Residue replacements in a minibinder against CutA

The target is the divalent-cation tolerance protein CutA from Acidobacteriota.

Target sequence: MTDAIMVITTVGSEQQAITIAEELIQQELVACVNILPTMRSIYRFKGKVFDDEENMLILKTTRDLFTDVSAVISQLHTYEVPEIVAFSVEHCKDEFLDWIRQNVRKTGR

Starting binder sequence: SKAKKKAAKKLVDDVIKALRKSKDKALVERFERFLKSALSDLMQLPNSGNPRATEEASVRAVKTIAAFAIRDLIEAEQ

A model of the two together, with the target as the first chain:
């Protein structure tokens, strides 16, 4: 198991996605943000079914930065309960893993 | 509420005025875009059609972006 993680979060507009992505990069909390094309979300909320548009962000970073990443996303997010979910990277090509580590903030130093 | 929206708009206007004095044009362009977008999202509530967005979280987002803009503006002037 590597120390790399992929984090997803969903936002209500492309502009929100861009704001979050650029701030996370600016703070060196993530090595990369993929902003996926606008997608259709069908979900239940407070007893009703909704069908609207969202954008998903995929973040690549290290596990020691998750708390800081989550805090920044939460502060910039407009949902009451934002989706912020991390997945551990079990296998990663050595050069790409090194690239992730080199492009994020160093903790404990 | 209308009072919270009015206060947020004044904060955004004041921060943009401060940003425009900076010689770091990339910083100015980035935060003007962020602030205007966040303010627009706030102003559309509750009629945005997205029930998960709240005024409280949207005001927090505006204030957070404003704080980040001031932090970076101060750092750029050092």
């Amino acid at each position: 198991m590597t120390d790399a993680i992929m984090v997803i979060t969903t936002v209500g507009s492309e502009q929100q996605a861009i704001t979050i992505a650029e701030e996370l990069i600016q703070q060196e909390l993530v090595a990369c943000v993929n902003i996926l094309p606008t997608m259709r979300s069908i979900y239940r909320f407070k007893g009703k079914v909704f069908d609207d548009e969202e954008n998903m962000l995929i973040l690549k970073t290290t596990r020691d930065l998750f708390t800081d990443v989550s805090a920044v996303i939460s502060q910039l997010h407009t949902y009451e309960v934002p989706e912020i979910v991390a997945f551990s990277v079990e296998h990663c090509k050595d050069e790409f893993l090194d690239w992730i580590r080199q492009n994020v903030r160093k903790t404990g130093r | 509420s209308k009072a919270k929206k009015k206060a947020a708009k004044k904060l955004v206007d004041d921060v943009i005025k401060a940003l425009r004095k900076s010689k770091d044009k990339a910083l100015v362009e980035r935060f003007e875009r962020f602030l205007k977008s966040a303010l627009s999202d706030l102003m559309q509530l509750p009629n945005s059609g997205n029930p998960r967005a709240t005024e409280e979280a949207s005001v927090r987002a505006v204030k957070t972006i404003a704080a980040f803009a001031i932090r970076d503006l101060i750092e750029a002037e050092q």

All structures and binding changes described here are computed predictions, not experimental observations.

The first design makes the replacement R52V. Arg52, in a binder loop, lies against the target's Tyr43, Phe45 and Tyr79, hydrogen-bonds to Tyr43 and forms salt bridges with Asp52 and Glu54. Relative to the starting binder, which serves as the parent, R52V lowers predicted affinity. Valine keeps the aromatic contacts and a backbone hydrogen bond to target Glu80, but loses the polar side-chain interactions, which probably accounts for the decline. The parent is kept.

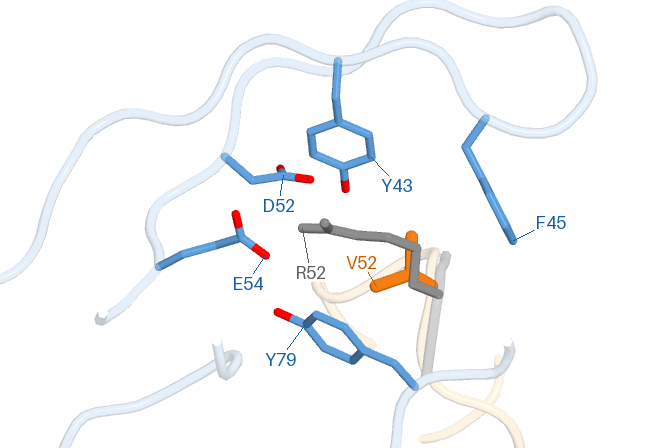
R52V near target Tyr43, Phe45, Asp52, Glu54 and Tyr79, with the old side chain gray, the new one orange and target residues blue. The close-ups each come from a single predicted structure, whose polar contacts are dashed; the text counts only contacts that most of the models share.

The next design carries T64H in the binder's third helix, where Thr64 touches target Gln75 and Leu76 and hydrogen-bonds to the Gln75 backbone. The computed change in binding is negligible. Histidine retains only the packing against Gln75, suggesting that the threonine hydrogen bond is dispensable. The replacement is not adopted.

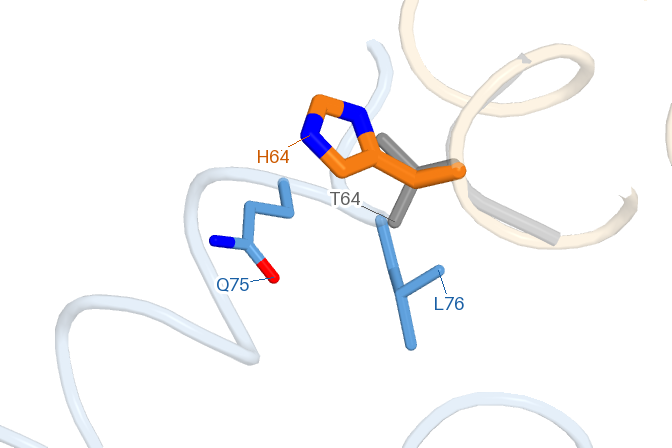
T64H with target Gln75 and Leu76.

R30Q alters the binder's second helix, where Arg30 only grazes target Glu22 and Gln26. Predicted affinity stays about level with the parent's. Glutamine is just as peripheral, although binder Asp72 gains a hydrogen bond to target Gln26. Position 30 seems to contribute little in this setting, and arginine stays.

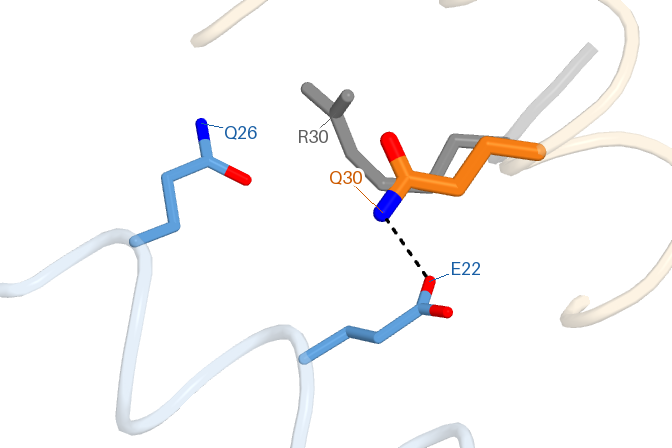
R30Q with target Glu22 and Gln26.

T64M returns to the threonine that meets target Gln75 and Leu76. The model indicates that it probably improves binding. Methionine rests against Gln75 without the hydrogen bond; elsewhere, binder Arg33 gains contact with target Gln15, while binder Ile65 leaves Leu76. A flexible nonpolar chain may fit along Gln75 better than threonine or histidine, but the contacts alone do not explain the gain. This design becomes the parent.

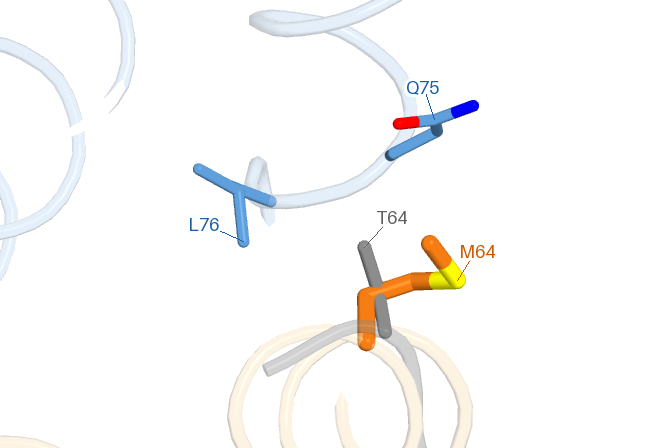
T64M with target Gln75 and Leu76.

R71Y replaces an arginine in the binder's third helix that forms a salt bridge with target Glu23. With this replacement, predicted binding goes down. Tyrosine finds no lasting partner on the target, and several packing contacts shift elsewhere. Leaving the glutamate without its positive partner is the likely cost, and the parent stands.

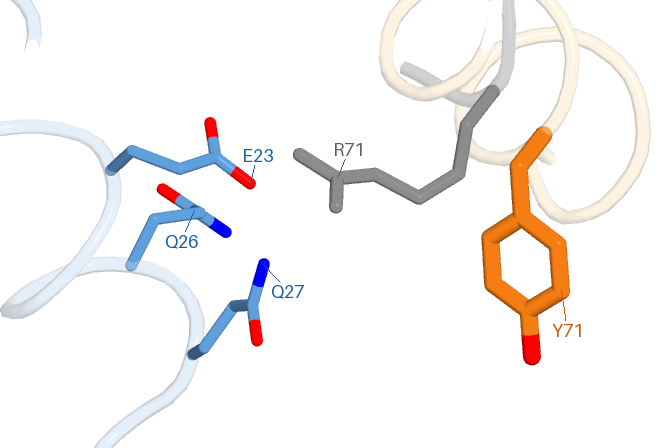
R71Y with target Glu23, Gln26 and Gln27.

R60M/D72F changes two residues in the same helix. Binder Arg60 hydrogen-bonds to the backbone of target Ser74 and His77, while Asp72 just brushes target Gln26. Against the parent, the pair sharply lowers predicted affinity. No reliable binding arrangement emerges, so new contacts cannot be described. Methionine cannot donate arginine's hydrogen bonds to the end of the target helix, which may matter, but the effects of the two replacements cannot be separated. Both are discarded.

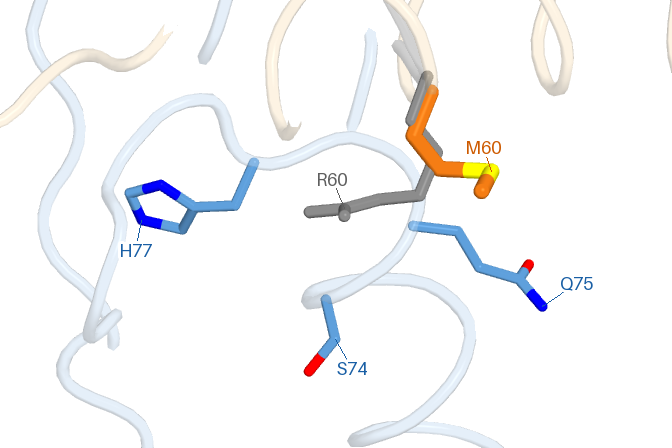
R60M, from the R60M/D72F design, with target Ser74, Gln75 and His77.

R71F is another replacement for the arginine paired with target Glu23. The computed result is a decrease in binding. Like tyrosine, phenylalanine makes no persistent target contact, supporting the inference that an aromatic ring cannot stand in for the charge here. Arg71 remains.

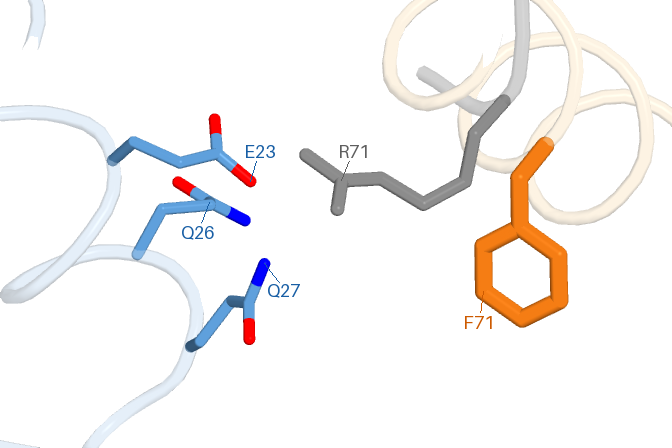
R71F with target Glu23, Gln26 and Gln27.

A61S adds a hydroxyl to a small residue in the binder's third helix that sits against target Leu76. The parent's predicted affinity is essentially retained. Serine preserves the contact and adds a hydrogen bond to the Leu76 backbone. That bond may only repay the cost of taking the hydroxyl out of water, and the parent keeps alanine.

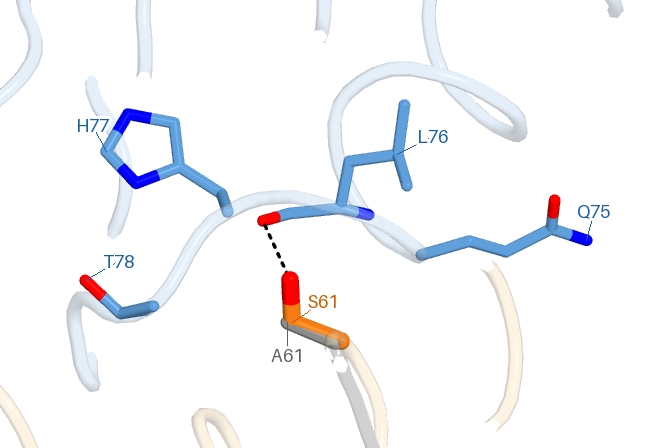
A61S with target Gln75, Leu76, His77 and Thr78.

F68V acts farther along this helix, where the Phe68 ring lies against target Glu23 and Leu76. By the model's estimate, it probably impairs binding severely. Valine still touches Glu23 but no longer reaches Leu76, which binder Met64 now contacts. A large hydrophobic side chain appears necessary to span these two target helices, so Phe68 is kept.

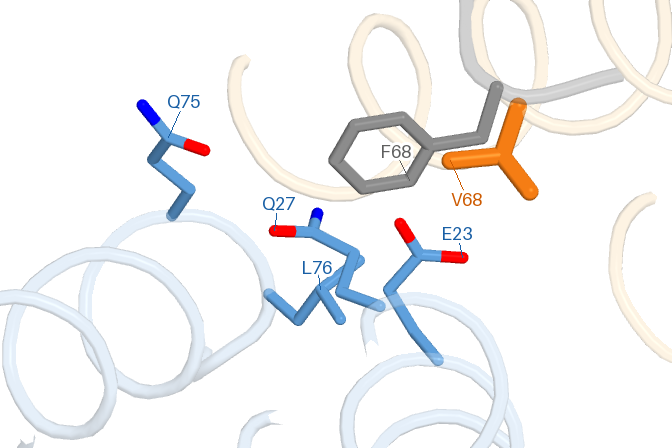
F68V with target Glu23, Gln27, Gln75 and Leu76.

F34Q replaces a ring in the binder's second helix that contacts target Ile18, Thr19 and Glu22. When this change is made, predicted binding goes up. Glutamine gives up Ile18, stays against Thr19 and hydrogen-bonds to Glu22. Binder Asp41 also gains a hydrogen bond to target Gln16, and Ile65 regains Leu76. This largely polar patch probably suits an amide better than a ring, which offers the glutamate no hydrogen bond. The design becomes the parent.

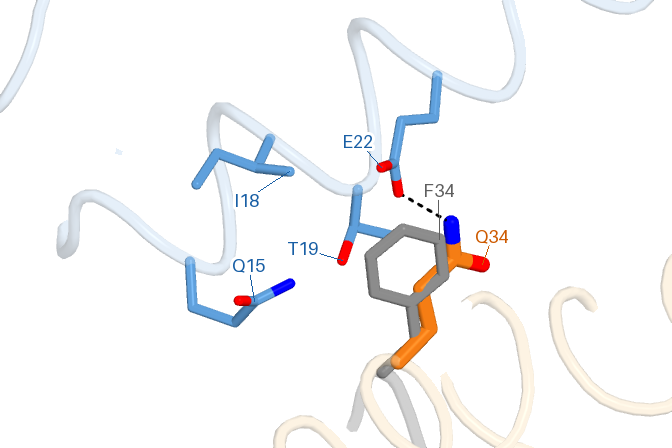
F34Q with target Gln15, Ile18, Thr19 and Glu22.

R71I/D72H changes both the arginine paired with target Glu23 and the aspartate at the fringe of target Gln26. The pair keeps predicted affinity near the parent's level. Ile71 has no stable target contact, but His72 hydrogen-bonds to Glu23 and rests against Gln26, to which binder Arg30 now also bonds. Histidine may take over as the glutamate's partner and offset the lost salt bridge, although neither replacement is tested alone. The parent is unchanged.

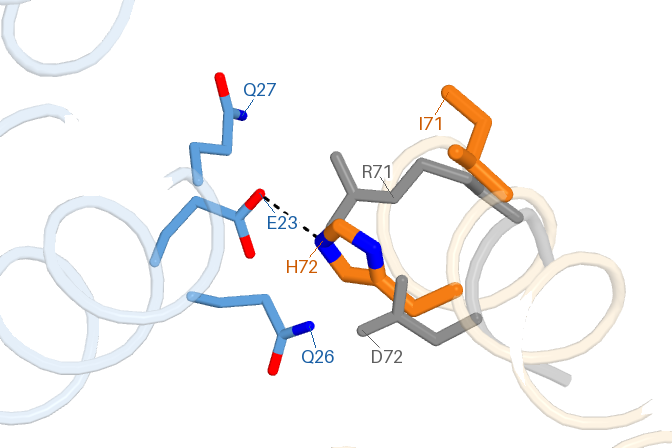
R71I/D72H with target Glu23, Gln26 and Gln27.

S37G removes a side chain in the binder's second helix that touches target Gln15. Computed binding shows little change. Glycine makes only glancing contact with Gln15, so the serine's packing seems to be worth little. The replacement is not carried forward.

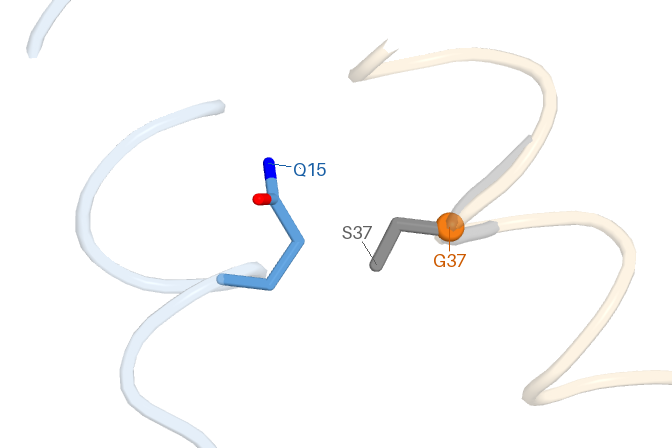
S37G with target Gln15.

R52K/M64R alters two separate sites. Binder Arg52 hydrogen-bonds to target Tyr43 and Tyr79 in this parent and pairs with Asp52 and Glu54, while Met64 lies against target Gln75. Predicted affinity is diminished. Lysine keeps the aromatic contacts and the Glu54 salt bridge, but loses the Asp52 bridge and the hydrogen bonds to the tyrosines. Arg64 touches Gln75 and hydrogen-bonds to it. Lysine's single amino group may be a poor substitute for the broad guanidinium group, though losing methionine could also contribute. Neither replacement is kept.

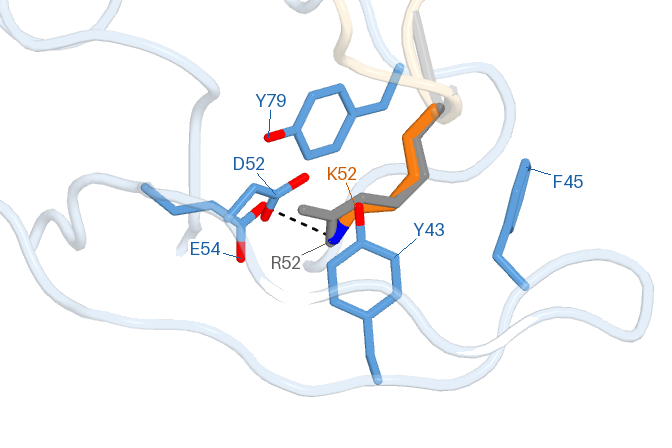
R52K, from the R52K/M64R design, with target Tyr43, Phe45, Asp52, Glu54 and Tyr79.

N50Q/A53T flanks Arg52 in the binder loop. In the current parent, Asn50 only skims target Gly12, Tyr43 and Tyr79, and Ala53 touches target Thr78. Together the replacements probably improve binding, according to the model. Gln50 hydrogen-bonds to Tyr43 and Tyr79 and lies against the latter, while Arg52 gives up its own hydrogen bond to Tyr79. Thr53 maintains the Thr78 contact. Glutamine's extra reach is a plausible explanation, but threonine may share the credit. Both replacements enter the parent.

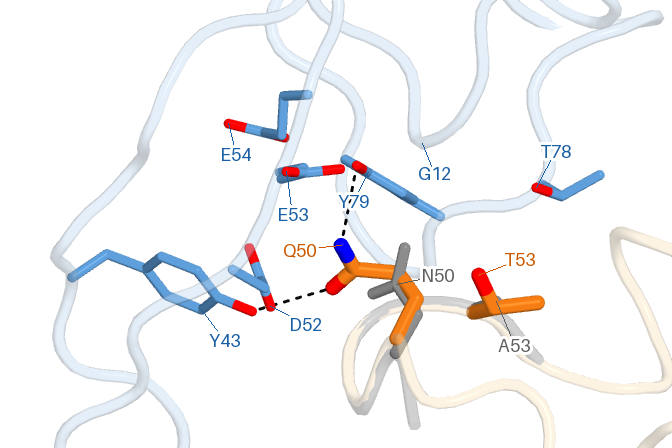
N50Q/A53T with target Gly12, Tyr43, Asp52, Glu53, Glu54, Thr78 and Tyr79.

R30Q is now made in this parent, where binder Arg30 rests against target Glu22. With the replacement in place, predicted binding goes down steeply. Glutamine has no consistent contact with the target. The same replacement was neutral when Arg30 was peripheral, so the arginine seems to have gained importance as the interface changed, perhaps through its charge near Glu22. The lost contact alone hardly explains so large a fall. Arg30 stays.

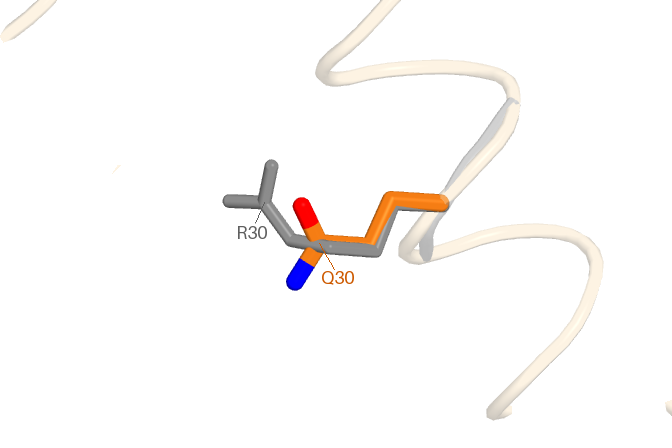
R30Q, with the old binder superimposed on the new pose and no target residue near enough to draw.

R33Q/A57K involves both of the binder's contacting helices. Arg33 touches target Gln15 and forms a salt bridge with Glu22, while Ala57 sits against target Thr78. Compared with the parent, the pair greatly lowers predicted affinity. Neither new residue holds a target contact, and binder Gln50, Arg52 and Arg60 each lose a polar interaction. The missing salt bridge, crowding by lysine near Thr78, or both may unsettle the interface. The design is set aside.

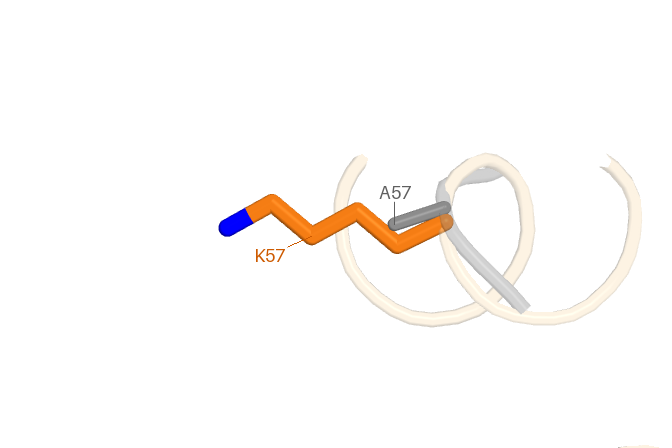
A57K, from the R33Q/A57K design, with the old binder superimposed on the new pose and no target residue near enough to draw.

R52T replaces the loop arginine that lies among target Tyr43, Phe45 and Tyr79 and pairs with Asp52 and Glu54. The computed result is a large decrease in binding. The model cannot place this binder with confidence, leaving its contacts unknown. Like valine, threonine is short and uncharged, and presumably cannot satisfy the acidic residues. The parent is retained.

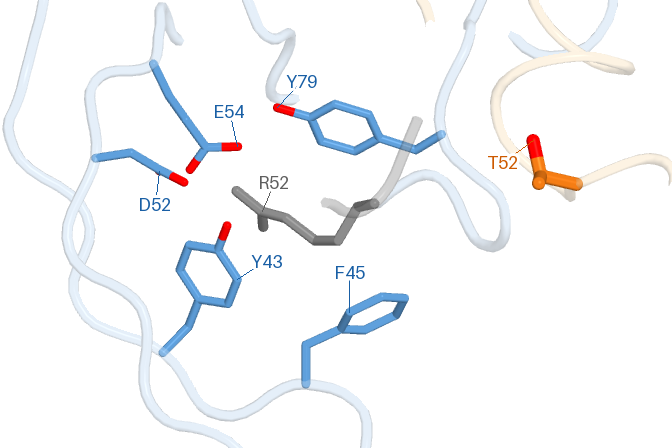
R52T, superimposed on the parent's pose, with target Tyr43, Phe45, Asp52, Glu54 and Tyr79.

The best design overall combines F34Q/N50Q/A53T/M64's founding replacement, T64M, in one binder. It is predicted to bind far better than the starting sequence, and its interface is modelled with confidence.

Final binder sequence: SKAKKKAAKKLVDDVIKALRKSKDKALVERFERQLKSALSDLMQLPNSGQPRTTEEASVRAVKMIAAFAIRDLIEAEQ

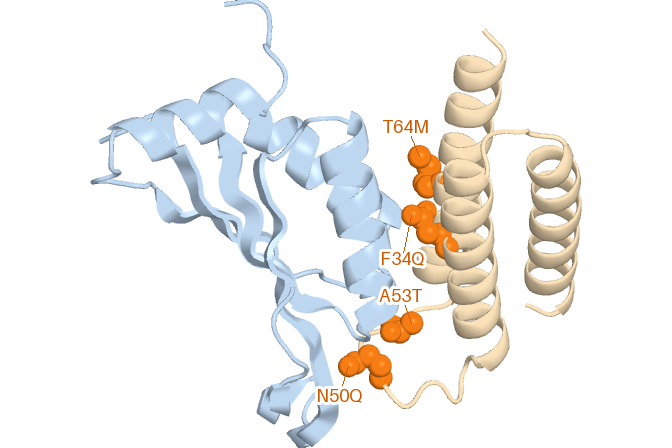
The whole final complex, with the target pale blue, the binder pale orange and the side chains that differ from the start shown as orange spheres.

Against CutA, the predictions favor a binder loop with arginine at position 52, long enough to lie among target Tyr43, Phe45 and Tyr79 and pair with Asp52 and Glu54. Gln50 and Thr53 are favored as a pair, with the glutamine bonding to the tyrosines. Around them, binder Pro51 touches target Phe45 and Phe50, and the loop backbone hydrogen-bonds to target Thr78 and Glu80.

On the target's helices, the predictions favor a large hydrophobic residue at binder position 68 to reach Leu76, methionine at 64 against Gln75, and polar or positive partners for the glutamates. Binder Gln34, Arg30 and Arg33 attend to Glu22, and Arg71 to Glu23, a role that His72 may be able to assume. Arg33, Ala57 and Arg60 are prudent to keep, although each was changed only as part of a pair. Positions 37 and 61 tolerate the small alternatives tried, without predicted benefit.

The changes to avoid, on these predictions, are shortening or neutralizing binder Arg52, shrinking Phe68, putting an aromatic ring in place of Arg71, and exchanging Arg30 for glutamine once it rests against target Glu22.